Biochemist: A tyrosine stands out at this site, on a helix with a glutamate right beside it. The target is a nickel insertion protein from Bacillaceae, possibly just one domain of it, and the binder is a nanobody.

Target: MEYERGDLQKDFGKGNCCIKTPYGTIRFKQGMMDGRVIRQFPEYGDVKDPARKHEVPFYEVYSAALTSL

Starting nanobody: QVQLQESGGGLVQAGGSLRLSCAASRSLSSFNAMNWYRQPPGMQRELVATIYQYGATSYADSVKGRFTISRDRARNTVYLQMNSLKPEDTGVYYCNALRVNFPYMQVISYWGQGTQVTVSS

Computed backbone of the complex, before any changes:
């Protein structure tokens, strides 16, 4: 068991780059600190573009990506 | 403090329908997503349906076209309409609410206690 909170972190090993949402498929990228992967976050453009297209706030698409991990 | 209370489960014949309800103790607008999960006997819990804050929905392939997630914001209640039920739909159904805490990208998860659905042949 990792955290007591919701599971925001997903191992994006081979073949696990993308999360499907109703707004589109969102790529995730890894943040590094001291040579280690410390967090994962969605690609900005993969959130921004669907948010504009679907006329919903940026945070709606961002949240859909995070809650689908 | 968030409380979720499921209701509407029961025994139903194959081909029948049930509507599950999940009453939340807070405004639904405080959640970024509401989910229904189910746990079939002897199996792991699986996601069934999602409704997002702006109304978009998604479904597991096994229930598409048969199940519909919806909500009544005035009553702080989320529903799962289950039609054309099959024995493989049997399981405990859980309501789940998710809130994202920006900027830490933290997802906070709240769960109901579940309601049993049994579909007989």
């Amino acid at each position: 068991m990792e955290y007591e909170r919701g599971d925001l972190q997903k191992d994006f090993g081979k073949g696990n780059c993308c999360i499907k949402t109703p707004y589109g498929t969102i790529r995730f990228k890894q943040g590094m600190m001291d040579g280690r992967v410390i967090r994962q976050f969605p690609e900005y453009g993969d959130v921004k573009d669907p948010a504009r297209k679907h006329e919903v706030p940026f945070y709606e698409v961002y949240s859909a990506a995070l809650t689908s991990l | 403090q968030v409380q979720l209370q499921e209701s509407g489960g029961g025994l139903v014949q194959a081909g029948g329908s049930l509507r599950l309800s999940c009453a939340a103790s807070r405004s639904l607008s405080s959640f970024n997503a509401m989910n229904w999960y189910r746990q079939p006997p002897g199996m792991q819990r699986e996601l069934v349906a999602t409704i997002y804050q702006y109304g978009a929905t998604s479904y597991a392939d096994s229930v598409k076209g048969r199940f519909t997630i919806s909500r009544d914001r005035a009553r702080n209640t989320v529903y799962l309409q289950m039609n054309s039920l099959k024995p493989e739909d049997t399981g405990v159904y859980y309501c789940n609410a998710l809130r994202v805490n920006f900027p830490y990208m933290q997802v906070i998860s709240y769960w109901g206690q579940g309601t049993q659905v049994t579909v007989s042949s």

How do they meet?

Structural biologist: Every structure and outcome here is computed, not measured in a lab. Numbering runs sequentially along each chain. That tyrosine is the target's Y59. The binder's Y54 hydrogen-bonds to it and lies against target V56, P57 and E60, while binder Y52 and A56 cover target P22. Further along the helix, CDR1 meets S63, and CDR3 spans Y59 to T67. Each step edits the working design, the best binder so far.

Biochemist: What's the predicted verdict on Y52→V, Y54→L and A56→N in CDR2, with F102→L in CDR3?

Structural biologist: Unfavorable: much weaker binding, with no reliable placement on the target. Y52 loses the ring that covers target P22 and A64, Y54 and F102 lose theirs beside target Y59, and A56 turns polar. Smaller aliphatic side chains may cover these surfaces poorly, but no single edit can be blamed.

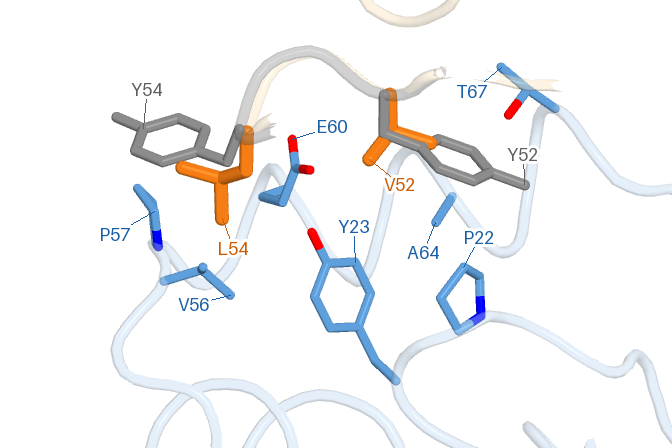
Y54→L and Y52→V laid onto the earlier pose near target P22, P57 and E60, with old side chains gray, new ones orange and target residues blue. Each close-up shows one of several predicted models, with close polar atoms joined by dashes; the description keeps to bonds found in a majority of the models.

Biochemist: Would A33→H in CDR1 and Q53→Y in CDR2 make predicted binding worse or better?

Structural biologist: Far worse, and the pose becomes uncertain. A33 only grazes target T67, and Q53 grazes target Y59 and E60. There may be too little room for one or both rings.

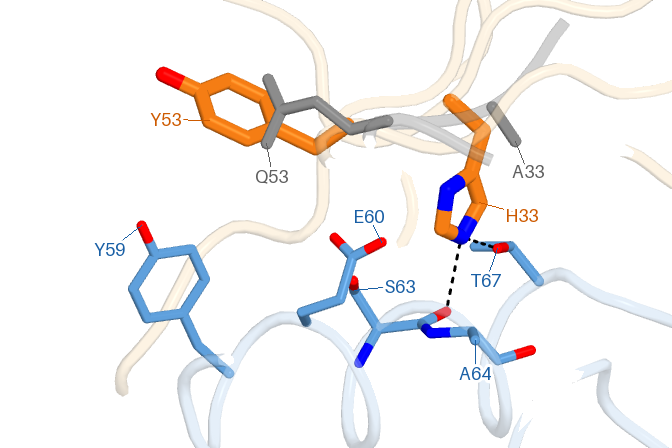
A33→H and Q53→Y near target Y59, E60 and T67.

Biochemist: Any predicted binding penalty from Q53→S with M105→L in CDR3?

Structural biologist: Yes, a large one, with no dependable pose. Serine shortens a marginal contact, while leucine replaces a flexible methionine resting against target F41 and Y62. Its branched shape may fit there less well.

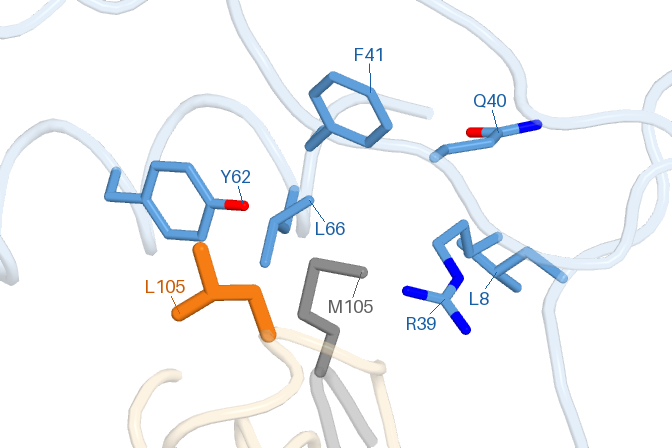
M105→L beside target F41 and Y62.

Biochemist: Following L98→I and M105→R, both in CDR3, how does the binder compare with the working design?

Structural biologist: It is predicted to bind worse. Isoleucine still meets target T67, and arginine keeps target F41 and Y62 while adding a hydrogen bond to Y62. Placing a charge against those rings might cost more than the bond returns, but the contacts don't settle it.

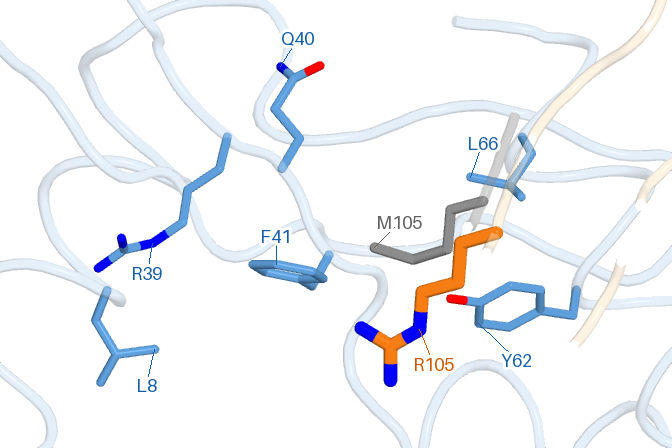
M105→R beside target F41 and Y62.

Biochemist: True or false: with A56→V and V107→L, the modelled binder no longer binds as well.

Structural biologist: True, it is predicted to bind far less well and finds no clear pose. A56 in CDR2 sits against target P22 and Y23, and V107 in CDR3 against target L66 and T67. Both edits add bulk where the fit may already be snug.

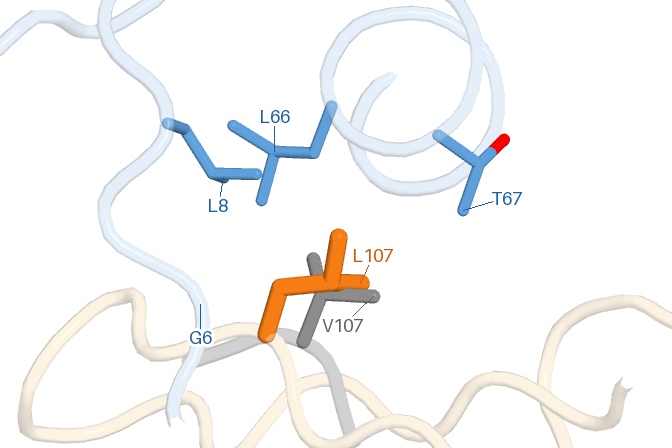
V107→L near target L66 and T67.

Biochemist: What's the verdict on Y52→F with Q106→K in CDR3?

Structural biologist: Indifferent: no real change in predicted binding, so the starting design stays. Phenylalanine gives up the hydrogen bond to target S68 but still covers P22 and A64, suggesting that the ring matters more than its hydroxyl. Neither residue at binder position 106 holds a lasting contact.

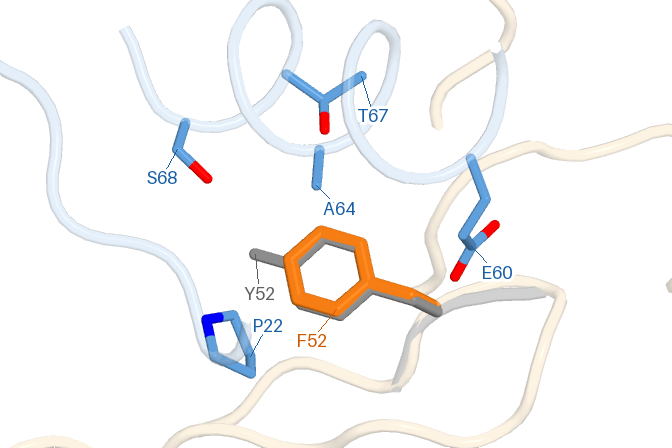
Y52→F near target P22, A64 and S68.

Biochemist: Would F31→M in CDR1, Q53→L, Q106→E and S109→A in CDR3 make it worse or better?

Structural biologist: Better, in the prediction, and all four enter the working design. Binder L53 just brushes target E60, and the other three positions have no persistent contact before or after. The contacts don't explain this gain.

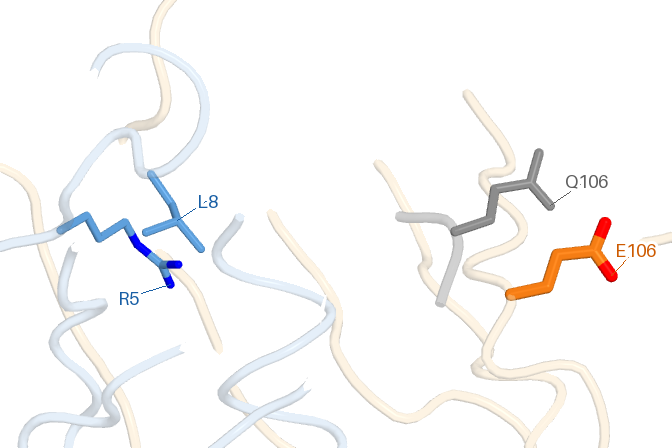
Q106→E with target R5 and L8.

Biochemist: Any penalty from Y52→S with M105→L?

Structural biologist: Yes, a large predicted penalty, and the pose is unresolved. Serine keeps a hydroxyl but removes the ring over target P22 and A64. Leucine at binder position 105 has now featured in two big drops, though never alone.

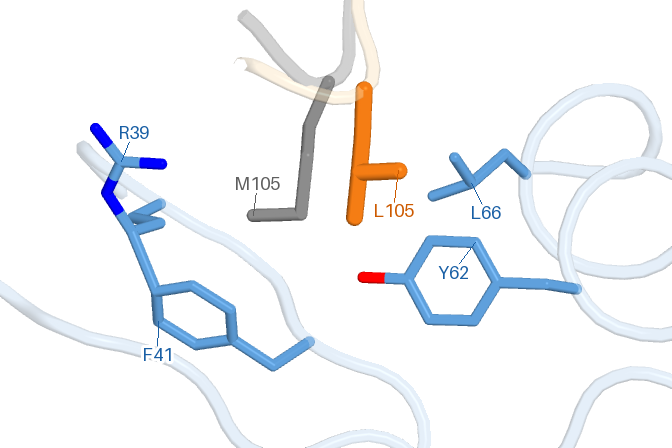
M105→L laid onto the earlier pose near target F41 and Y62.

Biochemist: Following S58→R in CDR2 and F102→H, how does it compare?

Structural biologist: Predicted binding is far worse, with no trustworthy pose. A long, charged side chain replaces the serine skimming target P22, and a smaller, more polar ring replaces the phenylalanine against target Y59 and Y62. Either could suit these largely nonpolar surfaces poorly.

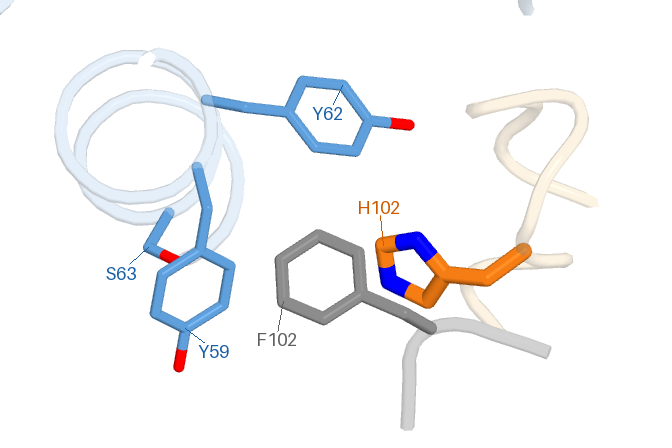
F102→H beside target Y59 and Y62.

Biochemist: True or false: with T50→L and L53→F in CDR2, predicted binding falls.

Structural biologist: True, steeply, and the binder has no settled position. T50 makes no regular target contact and L53 only skims target E60, so the added bulk may disturb the loop itself.

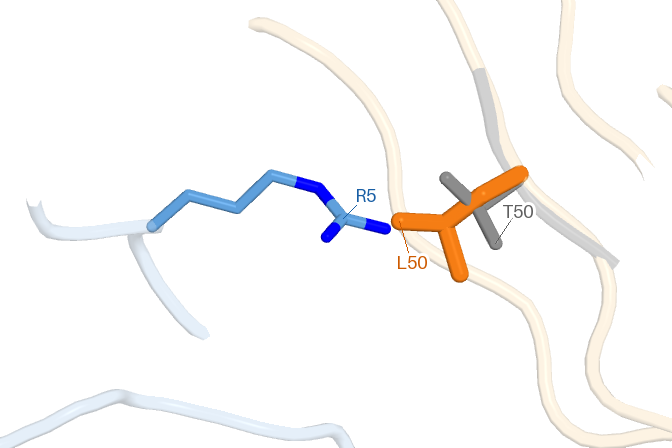
T50→L laid onto the earlier pose, with target R5.

Biochemist: What's the verdict on L98→I with F102→V?

Structural biologist: Unfavorable: much weaker predicted binding. I98 still meets target T67, and V102 still reaches target Y59 and Y62, presumably with less surface. Elsewhere, binder Y52 loses its bond to S68, M105 leaves Y62 and V107 leaves L66. New contacts with target M1, L8 and Q40 apparently don't compensate.

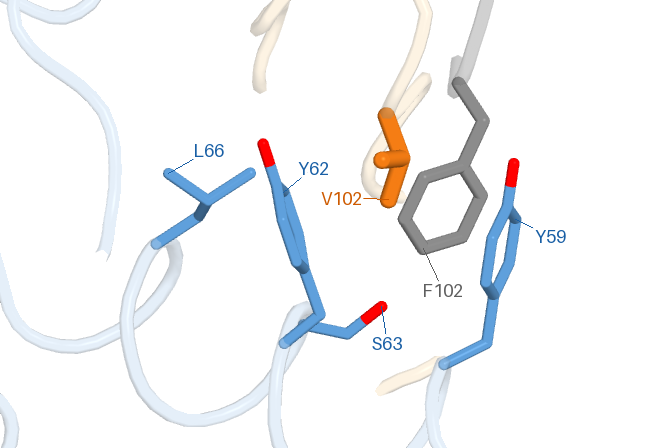
F102→V near target Y59 and Y62, with the old binder laid onto the new pose.

Biochemist: Would L53→R, Y54→F, L98→F and F102→W make it worse or better?

Structural biologist: Far worse by prediction, without a credible pose. The edits put a charge near target E60, remove a hydroxyl near P57, and add bulk against T67 and against Y59 and Y62. Crowding is plausible, but their effects can't be separated.

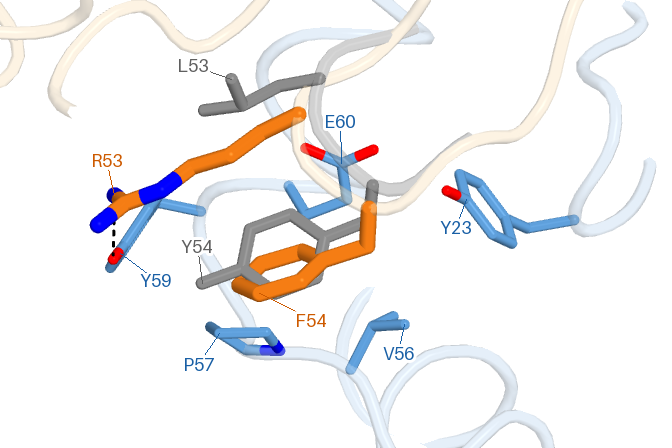
Y54→F and L53→R near target P57, Y59 and E60.

Biochemist: Any penalty from L98→K with P103→A in CDR3?

Structural biologist: None; it's a predicted bonus, and both edits are kept. Lysine preserves leucine's contact with target T67 and adds a hydrogen bond to its backbone. An amine suits an exposed carbonyl near a helix end, though A103, which stays off the target, may also help by relaxing the loop. Binder V107 gains target L8, while M105 loses F41.

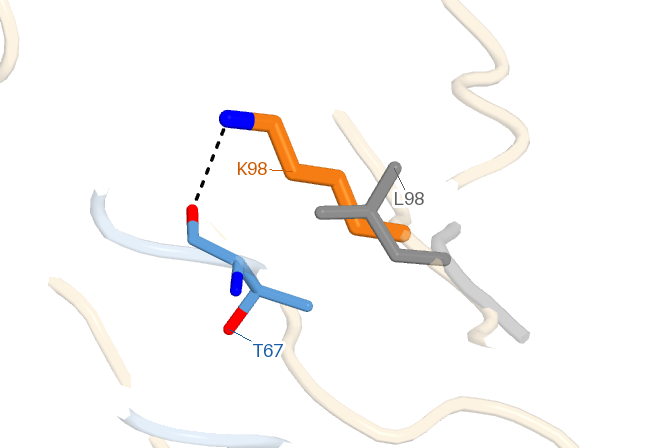
L98→K beside target T67.

Biochemist: Following Y52→D and F102→W, how does it compare?

Structural biologist: It is expected to bind far worse, in a different pose. Aspartate abandons target P22, A64 and S68, while tryptophan moves from target Y59 and Y62 to S63, L66 and T67. Losing one ring and enlarging another probably upsets the fit along the helix.

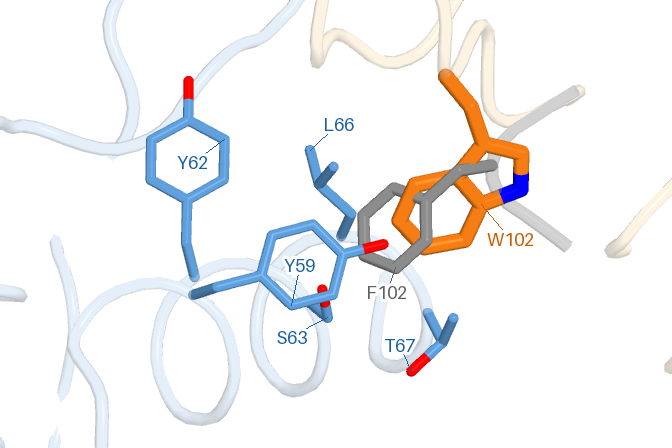
F102→W among target Y59, Y62, S63, L66 and T67.

Biochemist: True or false: with L53→H and E106→D, the binder no longer matches the working design.

Structural biologist: True, predicted binding is weaker. Histidine brushes target E60 just as leucine does, and the shorter aspartate loses a faint touch on target L8. Such small contact changes explain little.

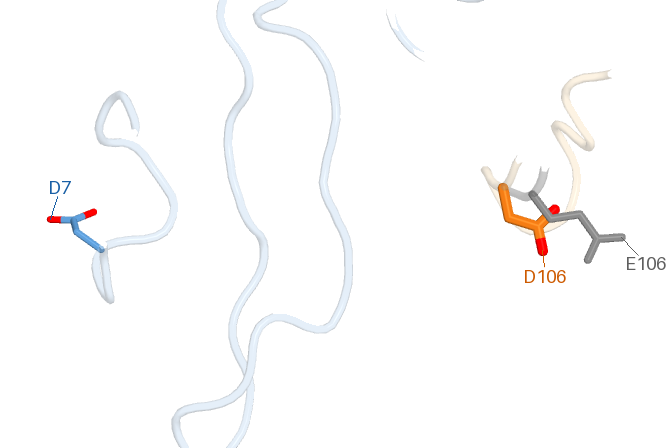
E106→D with target D7.

Biochemist: What's the verdict on Y52→F with Y54→F?

Structural biologist: Favorable: stronger predicted binding, and both carry forward. F52 still covers target P22 and A64. F54 keeps target V56, P57, Y59 and E60, and its backbone still bonds to E60. The hydroxyl bonds to S68 and Y59 disappear, as does binder V107's contact with L8. Hydroxyls are costly to strip of water, so these may contribute little overall.

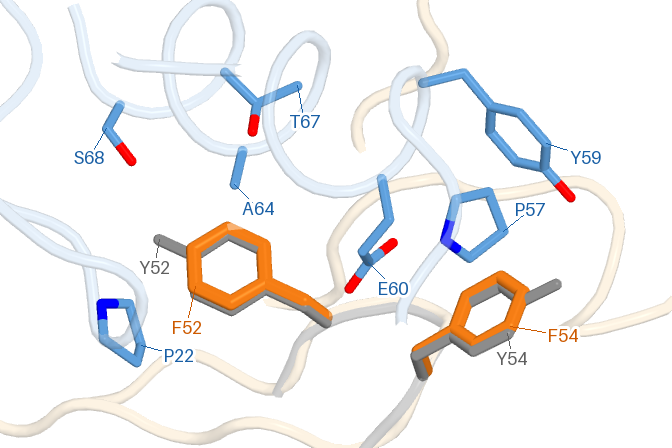
Y54→F and Y52→F near target P22, Y59, E60 and S68.

Biochemist: Would N32→R in CDR1 and F54→G make it worse or better?

Structural biologist: Worse, as modelled. Arginine touches target S63 but loses asparagine's hydrogen bond. Glycine keeps the backbone bond to target E60 and forfeits all the ring's packing. Binder S58 and V100 also lose target P22 and L66, respectively, while F102 gains S63 and M105 regains F41. Either edit could account for the drop.

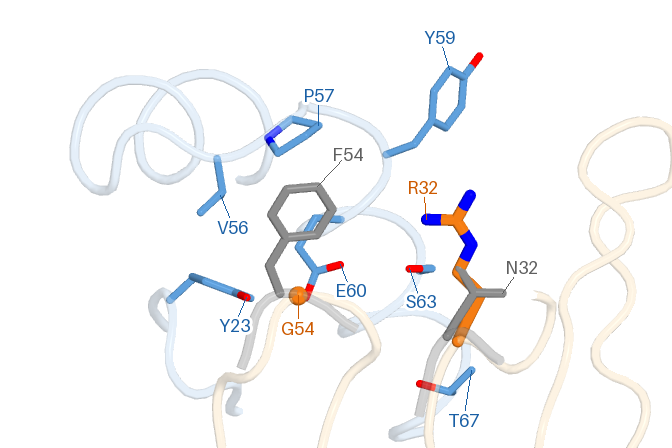
F54→G and N32→R near target P57, Y59, E60 and S63.

Biochemist: Any penalty from S30→E in CDR1 with F54→Y?

Structural biologist: None predicted, and no bonus either, so the working design stands. Binder position 30 stays clear of the target. Tyrosine restores the bond to target Y59 with the same packing, which suggests that this hydroxyl is optional.

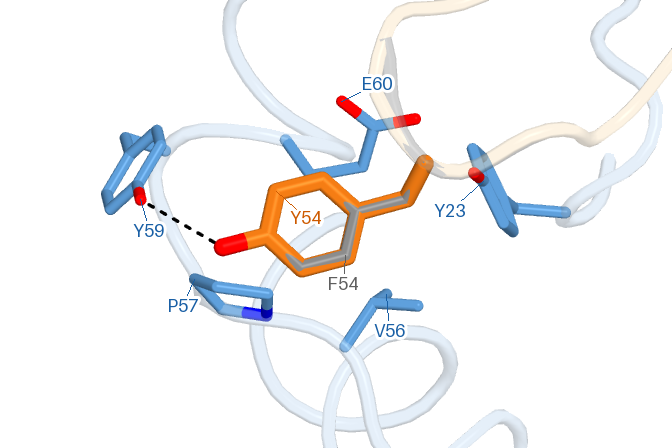
F54→Y near target P57, Y59 and E60, with the old binder laid onto the new pose.

Biochemist: Following F52→Y and K98→V, how does it compare?

Structural biologist: Predicted binding is far worse. Tyrosine covers target P22 and A64 without recovering the S68 bond, and valine touches target T67 without bonding to its backbone. Binder S58 loses P22, and V100 and V107 lose L66, while new contacts form with target M1, R5 and L8. Since tyrosine serves at position 52 in earlier designs, losing lysine is the likelier cause.

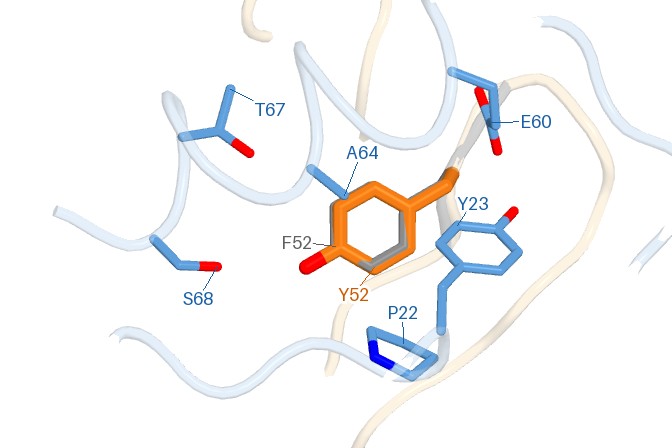
F52→Y near target P22, A64 and S68, with the old binder laid onto the new pose.

Biochemist: Which design comes out best overall?

Structural biologist: The one carrying F31→M, Y52→F, Q53→L, Y54→F, L98→K, P103→A, Q106→E and S109→A. It is predicted to bind far better than the start, with a confidently modelled interface.

Final nanobody: QVQLQESGGGLVQAGGSLRLSCAASRSLSSMNAMNWYRQPPGMQRELVATIFLFGATSYADSVKGRFTISRDRARNTVYLQMNSLKPEDTGVYYCNAKRVNFAYMEVIAYWGQGTQVTVSS

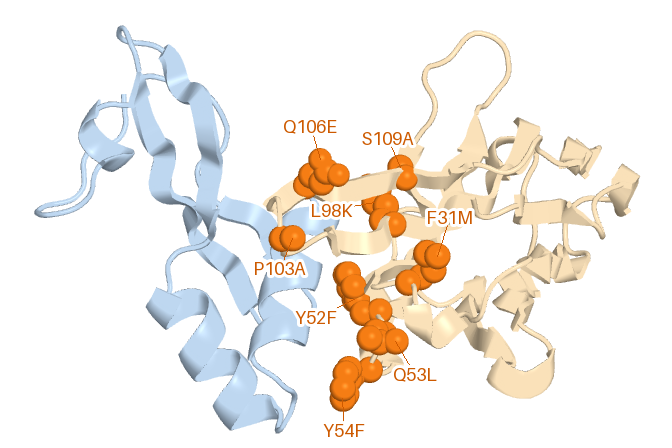
The final complex, with the target pale blue, the binder pale orange and side chains that differ from the start as orange spheres.

Biochemist: So what does this target want from a binder?

Structural biologist: The predictions favor three aromatic rings: binder position 52 over target P22 and A64, 54 against V56, P57, Y59 and E60, and 102 against Y59 and Y62. Phenylalanine serves at all three. They also favor two polar anchors, binder N32 bonding to target S63 and K98 to the backbone of T67. Around these, compact A33, A56, S58, V100 and V107 and flexible M105 complete the binder's fit.

Designs fare worse when they drop those rings, put tryptophan at 102, place a ring at 53, enlarge the compact residues or replace M105. Those edits all come in combinations, so each warning is an inference. An extra hydrogen bond alone is no guarantee of a predicted gain, and keeping the nonpolar surfaces closely covered appears to matter more.